The target was the small ubiquitin-related modifier from Thalictroideae.

Target sequence: MSEAADDDHIKLKIKDQNGKEMFFRIKRTTELGKVIKTYCDRQAMDPKIVRFFCDGQRIRGSETPAELDMDDDVEIDAMIHQTGG

Starting nanobody, numbered sequentially along the chain: QVQLVESGGGSVQAGGSLRLSCAASGRTDGLAAMAWFRQAPGKERENVAVIILEDEIMYYAESVKGRFTISRDNAKNTVYLQMNSLKPEDTAVYYCAASDDPNRPFALNATAKYWGQGTQVTVSS

Modelled complex:
Amino acid sequence: MSEAADDDHIKLKIKDQNGKEMFFRIKRTTELGKVIKTYCDRQAMDPKIVRFFCDGQRIRGSETPAELDMDDDVEIDAMIHQTGG
Amino acid sequence: QVQLVESGGGSVQAGGSLRLSCAASGRTDGLAAMAWFRQAPGKERENVAVIILEDEIMYYAESVKGRFTISRDNAKNTVYLQMNSLKPEDTAVYYCAASDDPNRPFALNATAKYWGQGTQVTVSS
């Protein structure tokens, strides 16, 4: 007989320009904006000062991994806006 | 009001696996997140994994990525930590924690209200 329920989650990494990484697993149907909010809350970061990119494409938040045809081991770049520095 | 009971700790050799369980009971319908923390001798307690219960968004510390998996059984109000490829540096007391803060469910270092008693995990060379 088959094993119990399948895992419908994908692995996702968010990396900032300093090389700091945070590691998540999310459903393919999860809006990426929820993951972004989680990242910002954990980092005590104002979401207005950071932008997120996957393969150079900006992520705005309403996208899901399923809509973007993402496979496992997704990498998202966090680009923190800095003034002067 | 919420009780957390861990189980599954023990001793294994490096490279081995253990699965921790955390059963939640009491007024569990208000919980927003559950998490695993660990504290090794001489170190500060650190968060190793979080699950946001509504969305099933899961976070992992860098030190355990790819080796540990948090999961849950909704019917049993139980959260698991599957620990694979264990290393001696994973030796610690592991604690289950939970938060009922709907506004900051991911910030369990600040919002965790309920804690288990801890279960020892020892990984030998």
């Amino acid at each position: 007989m088959s094993e119990a329920a399948d895992d419908d989650h994908i692995k996702l990494k968010i990396k900032d320009q300093n090389g700091k990484e945070m590691f998540f697993r999310i459903k393919r149907t999860t809006e990426l904006g929820k993951v972004i909010k989680t990242y910002c809350d954990r980092q005590a970061m104002d979401p207005k000062i950071v932008r997120f990119f996957c393969d150079g494409q900006r992520i705005r938040g309403s996208e899901t991994p399923a809509e973007l045809d993402m496979d496992d081991d997704v990498e998202i770049d966090a680009m923190i806006h800095q003034t002067g520095g | 009001q919420v009780q957390l009971v861990e189980s599954g700790g023990g001793s294994v050799q490096a490279g081995g696996s253990l699965r921790l369980s955390c059963a939640a009971s009491g007024r569990t319908d208000g919980l927003a997140a559950m998490a695993w923390f660990r504290q090794a001798p001489g170190k500060e307690r650190e968060n190793v994994a979080v699950i946001i219960l509504e969305d099933e968004i899961m976070y992992y510390a860098e030190s355990v990525k790819g080796r540990f998996t948090i999961s849950r059984d909704n019917a049993k109000n139980t959260v698991y930590l599957q620990m694979n490829s264990l290393k001696p540096e994973d030796t610690a007391v592991y604690y289950c924690a939970a938060s009922d803060d709907p506004n900051r469910p991911f910030a369990l270092n600040a919002t965790a209200k309920y804690w288990g008693q801890g279960t020892q995990v020892t990984v030998s060379s």

Every structure and binding outcome described here was computed, and none was measured.

The first candidate carried N103V in the binder's CDR3, where the asparagine only grazed the target's K37. Predicted affinity improved over the starting design, and the edit was kept in the working design. V103 made a backbone hydrogen bond to K37. A valine side chain cannot form hydrogen bonds, so it may have helped indirectly, its branched shape steadying the loop in a suitable position.

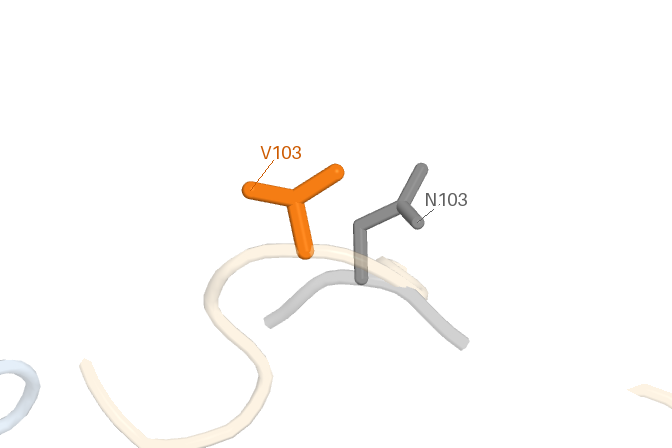
Close-up of N103V, with no target residue near enough to draw; in these views the old side chain is gray, the new one orange and target residues blue. Each close-up shows one of several predicted models, with close polar atoms joined by dashes; the text counts only contacts that most of the models share.

Next came M58T in CDR2. The methionine lay against R25, on a target strand, and their backbones shared a hydrogen bond. With M58T, the binder was predicted to bind far less tightly, and the edit was dropped. No reliable pose emerged, leaving no new contacts to inspect. A short, polar side chain may be a poor substitute for one that can lie along the arginine's hydrocarbon stem.

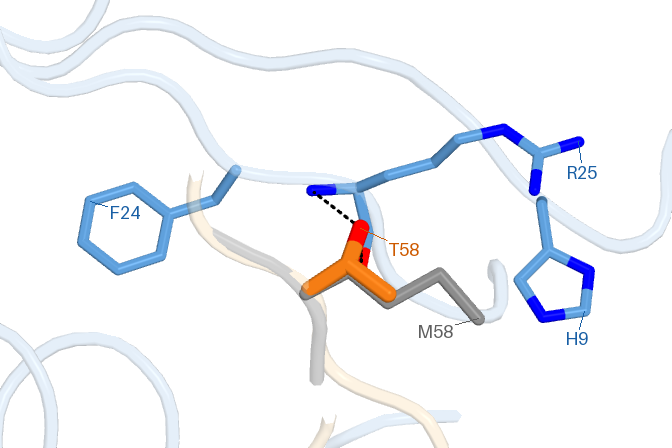
M58T shown with the target's H9, F24 and R25.

Y59N changed the neighboring CDR2 residue, whose ring rested on the target's M22, F24 and R42. The variant's predicted affinity was similar to that of the working design, so tyrosine stayed. N59 still touched M22 and F24, and it formed hydrogen bonds to R42 and the backbone of F23. These polar contacts plausibly made up for the missing ring.

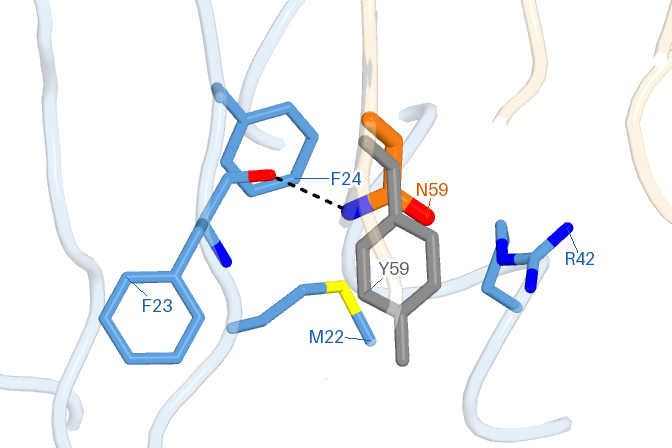
Y59N beside target residues M22, F23, F24 and R42.

I57P altered a CDR2 isoleucine that nestled against the target's I26, T30 and K34, between a strand and the helix. The binder with I57P was predicted to underperform the working design by a wide margin and was set aside. It could not be placed on the target with confidence. Proline has less hydrophobic reach and restricts the backbone, and either could have spoiled the fit.

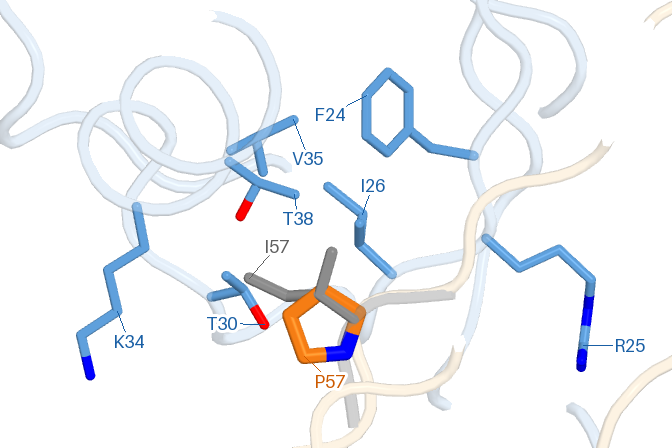
I57P laid onto the earlier design's pose, with the target's F24, R25, I26, T30, K34, V35 and T38.

Y59H put a smaller ring in place of the tyrosine lying on the target's M22, F24 and R42. What followed for predicted binding was impairment, and the edit was not kept. H59 touched the same residues, so the contacts alone did not explain the loss. Histidine may have offered less hydrophobic surface than tyrosine without reproducing the hydrogen bonds of asparagine.

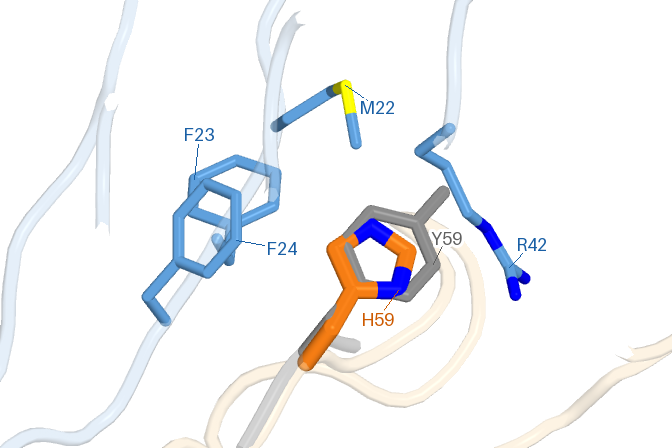
Y59H with M22, F23, F24 and R42 of the target.

Y59W placed a larger ring at that same position, against the target's M22, F24 and R42. It seemed inconsequential for predicted binding, and the working design kept its tyrosine. W59 preserved those contacts. The site apparently had room for extra bulk but offered no reward for it.

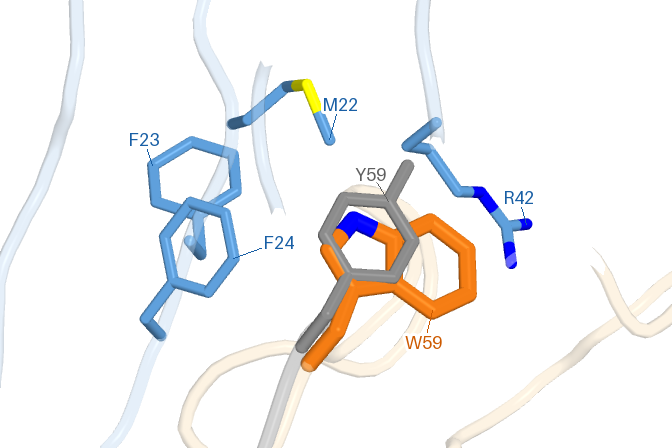
Y59W and the target's M22, F23, F24 and R42.

S99Q changed a CDR3 serine that had no lasting contact with the target. Predicted affinity improved, and the edit joined N103V in the working design. Q99 made no steady contact either, but other binder residues shifted. Y59 gained contact with the target's T38, and L108 formed a hydrogen bond with R42, backbone to backbone, while F106 stopped resting on T38 and R42. The glutamine probably acted by changing how CDR3 sat against the helix.

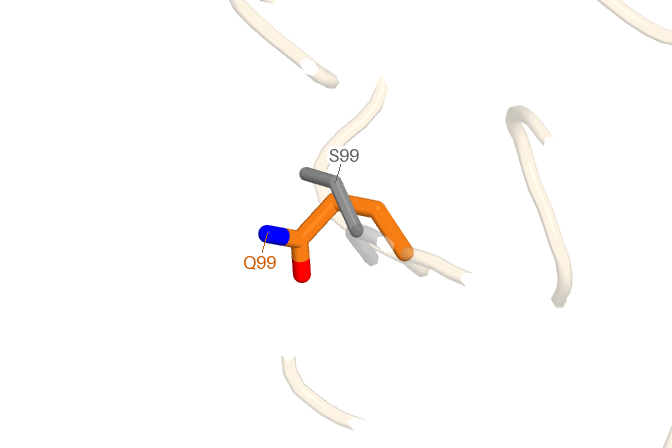
Close-up of S99Q, with no target residue within drawing range.

I57T addressed the binder isoleucine that now sat among the target's F24, I26, T30, K34, V35 and T38. With this edit, the binder was expected to bind much less tightly, and isoleucine was retained. The prediction gave no trustworthy pose. Threonine branches as isoleucine does, but it is shorter and carries a hydroxyl, which would probably be costly to bury in this largely nonpolar groove.

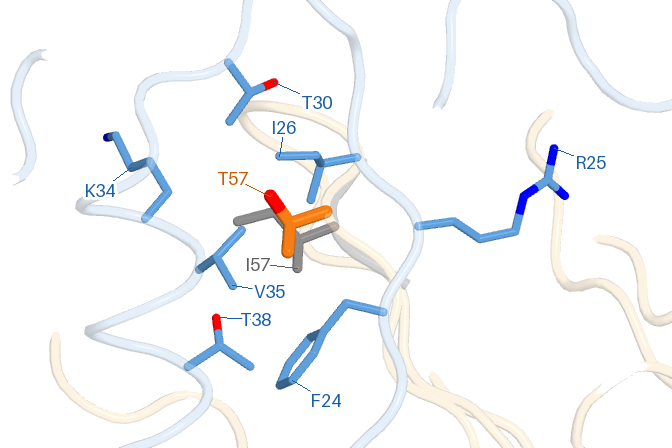
I57T among target residues F24, R25, I26, T30, K34, V35 and T38.

L108H edited the CDR3 leucine whose backbone was hydrogen-bonded to that of the target's R42. The variant's computed affinity was similar to the working design's, and it was not adopted. H108 bonded to the backbone of D41 instead and leaned on A44, while the binder's I57 lost touch with T38. The loop seemed able to trade one attachment near the end of the helix for another.

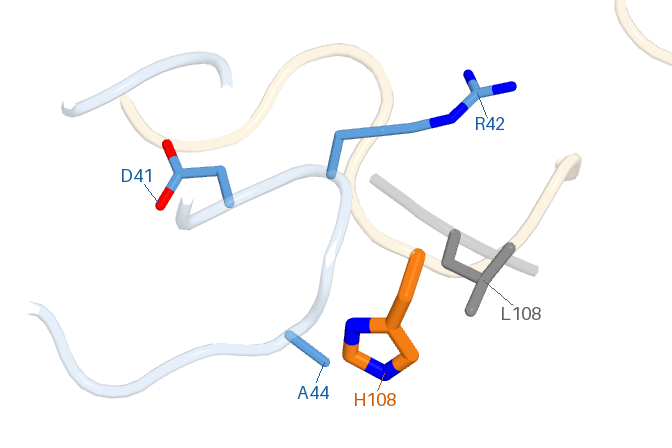
L108H near the target's D41, R42 and A44.

L108Q offered a flexible polar side chain at the same backbone link to the target's R42. The binder with L108Q matched the working design in predicted binding, so leucine remained. Q108 only brushed D41, R42, Q43 and A44. Since the hydrogen bond disappeared without a clear penalty, it was probably not essential to the earlier gain from S99Q.

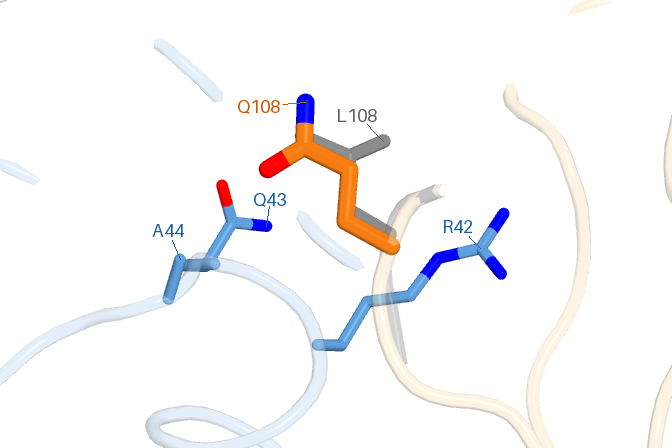
L108Q with target residues R42, Q43 and A44.

M58L replaced the binder methionine, which at this stage lay against the target's H9 and R25 and paired with the backbone of R25. There was no net effect on predicted binding, and the edit was not carried forward. L58 kept all these contacts. Elsewhere in the binder, E56 gained a backbone hydrogen bond to H9, I57 lost contact with F24 and T38, and Y59 lost T38. Leucine's similar size and nonpolar character likely let it stand in where threonine could not.

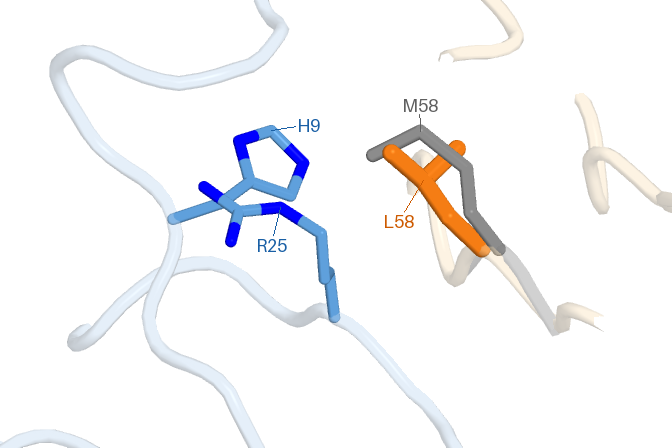
M58L beside the target's H9 and R25.

L108D introduced a negative charge at the CDR3 position whose backbone met the target's R42. The edit seemed inconsequential for computed binding, and the working design was unchanged. D108 had no persistent contact with the target, not even with that positively charged arginine. Together with histidine and glutamine, it suggested that this side chain contributed little.

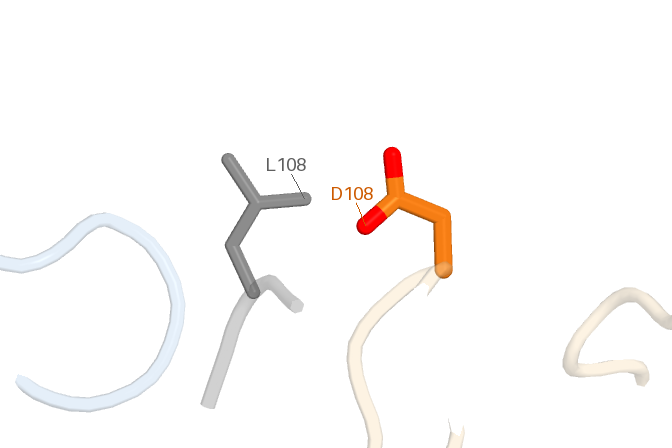
L108D with the old binder laid onto the new pose and no target residue close enough to draw.

M58W set a bulky ring system where the binder's methionine met the target's H9 and R25. Predicted affinity diminished sharply, and the candidate was discarded. W58 kept both contacts and the backbone bond, and in CDR3, R104 gained a salt bridge to the target's D41 while L108 settled against R42. However, the binder's E56 stopped packing against K27, and I57 lost T30 and T38. Tryptophan may have nudged CDR2 out of its seat, at a cost the new contacts did not repay.

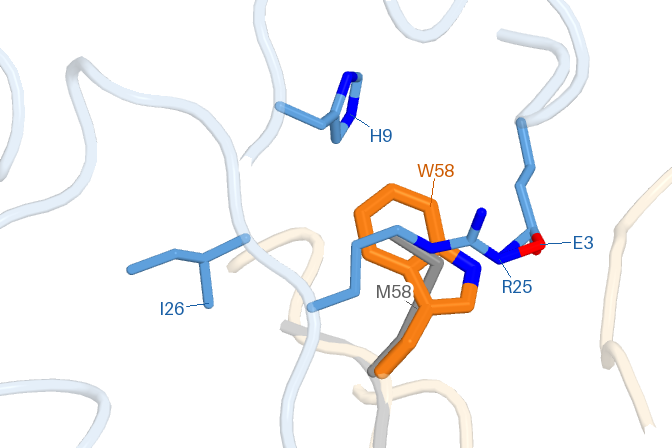
M58W with the target's E3, H9, R25 and I26.

D55E lengthened a CDR2 aspartate that touched the target's K34 and formed a salt bridge with it. With D55E, the binder appeared in the prediction to bind just as tightly, and aspartate was kept. E55 still lay against K34, but the salt bridge was gone. That pairing may have been worth little, as is common for charges exposed to water.

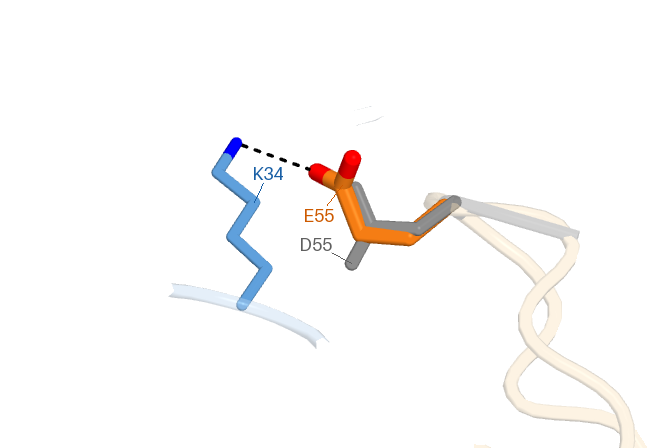
D55E next to the target's K34.

Y59H was then tried in the working design that included S99Q, where the tyrosine touched the target's M22, F24, T38 and R42. The variant's predicted affinity was lower, and tyrosine stayed. H59 added a hydrogen bond to R42 but did not reach T38. Histidine had now fallen short in both settings, and a bond to R42 was evidently not enough to compensate. Size alone could not be the reason, because the still smaller asparagine had been tolerated.

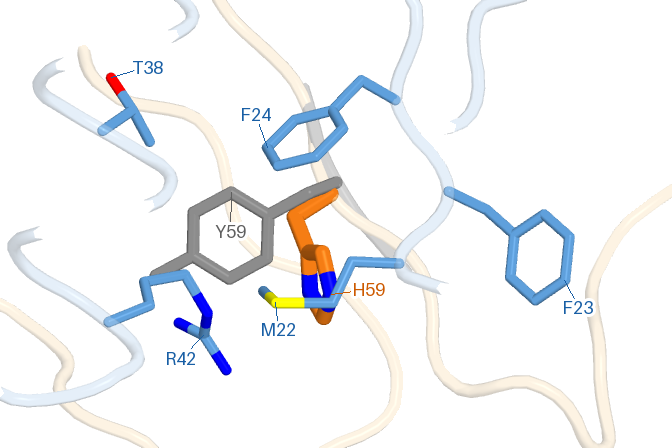
Y59H alongside target residues M22, F23, F24, T38 and R42.

I52M changed a CDR2 isoleucine that only skimmed the target's T38. The binder with I52M was predicted to match the working design and was not taken further. M52 made no stable contact, the binder's D55 lost its packing and salt bridge with K34, and I57 lost T38. This again suggested that the K34 salt bridge was dispensable.

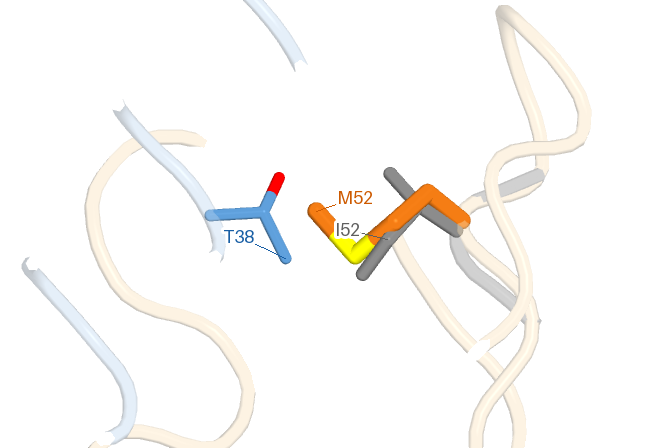
I52M with the target's T38.

M58Y substituted a phenol ring for the binder methionine resting on the target's H9 and R25. The predicted consequence was impaired binding, and methionine was retained. Y58 held on to R25, backbone bond included, but no longer touched H9. The binder's I57 also lost F24, and Y59 lost T38. Leucine had caused those neighboring losses without penalty, so a poor fit of the rigid ring beside H9 and R25 was the likelier cause.

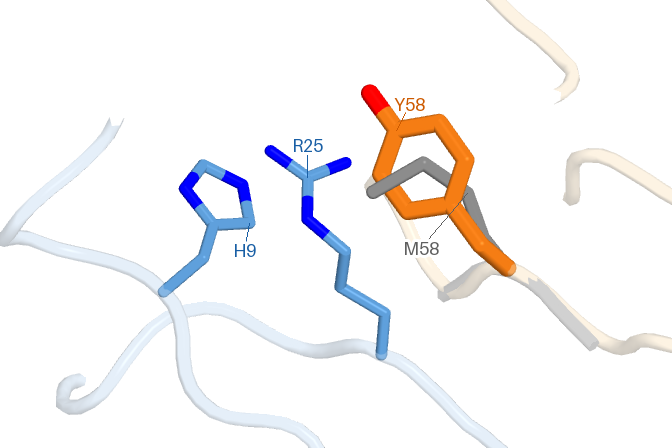
M58Y near H9 and R25 of the target.

I52L moved the branch point of the binder side chain that lay at the fringe of the target's T38. It seemed to make no difference to modelled binding, and isoleucine stayed. L52 packed against T38, while the binder's I57 lost its own contact there. One nonpolar contact had apparently been exchanged for another.

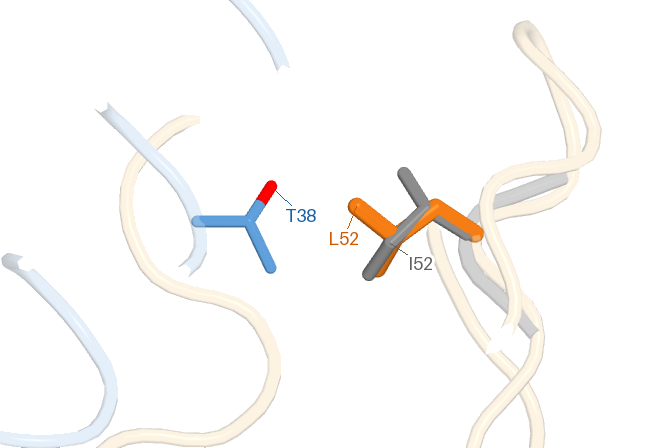
I52L beside target residue T38.

I57L made the same swap at the binder position surrounded by the target's F24, I26, T30, K34, V35 and T38. Predicted affinity fell far below that of the working design, and the edit was rejected. L57 kept these contacts except for T30, and the binder's L108 lost its backbone bond to R42. Such modest changes did not fully explain so large a drop, especially as that bond had been expendable before. Taken with proline and threonine, the result suggested that the groove required isoleucine's particular shape as well as its hydrophobicity.

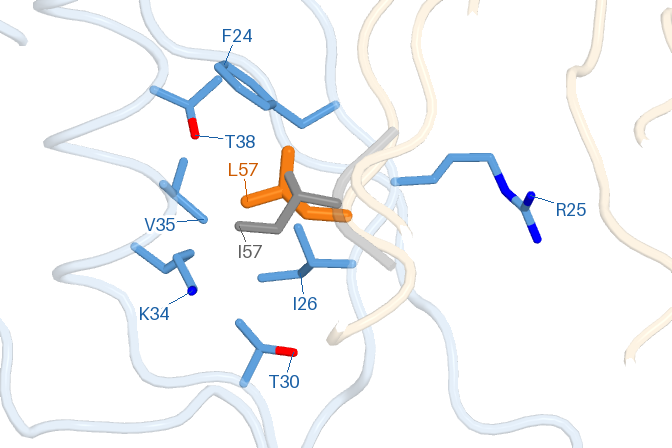
I57L among the target's F24, R25, I26, T30, K34, V35 and T38.

The best design overall carried S99Q+N103V. It had a confidently modelled interface and was predicted to bind far better than the starting nanobody.

Final sequence: QVQLVESGGGSVQAGGSLRLSCAASGRTDGLAAMAWFRQAPGKERENVAVIILEDEIMYYAESVKGRFTISRDNAKNTVYLQMNSLKPEDTAVYYCAAQDDPVRPFALNATAKYWGQGTQVTVSS

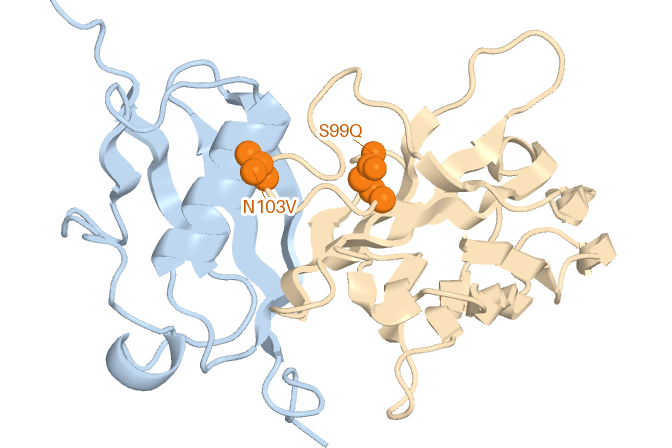
The whole final complex, with the target in pale blue, the binder in pale orange and the side chains that differ from the start as orange spheres.

The predictions favored a binder that pairs with the target's strand, through backbone bonds from M58 to R25 and from Y60 to F23, and fills the adjacent groove with I57. That isoleucine, lying between F24 and I26 on the strand and K34, V35 and T38 on the helix, tolerated none of proline, threonine or leucine. Binder position 58 favored a medium-sized nonpolar chain, methionine or leucine, against the target's H9 and R25, and threonine and the large aromatics were best avoided. Binder position 59, over the target's M22, F24 and R42, accepted tyrosine, tryptophan or a hydrogen-bonding asparagine, but not histidine.

Around this core, binder positions 52, 55 and 108 accepted every substitution tried, without predicted gain. The binder's E56 salt bridge to K27 and N47 hydrogen bond to R42 persisted in the final design but were never tested by an edit. The predicted gains came from Q99 and V103 in CDR3, which ended up meeting the target's K37 and R42 through backbone hydrogen bonds. For this target, the predictions favored preserving the close fit of CDR2 and adjusting the residues that appear to position CDR3 along the helix.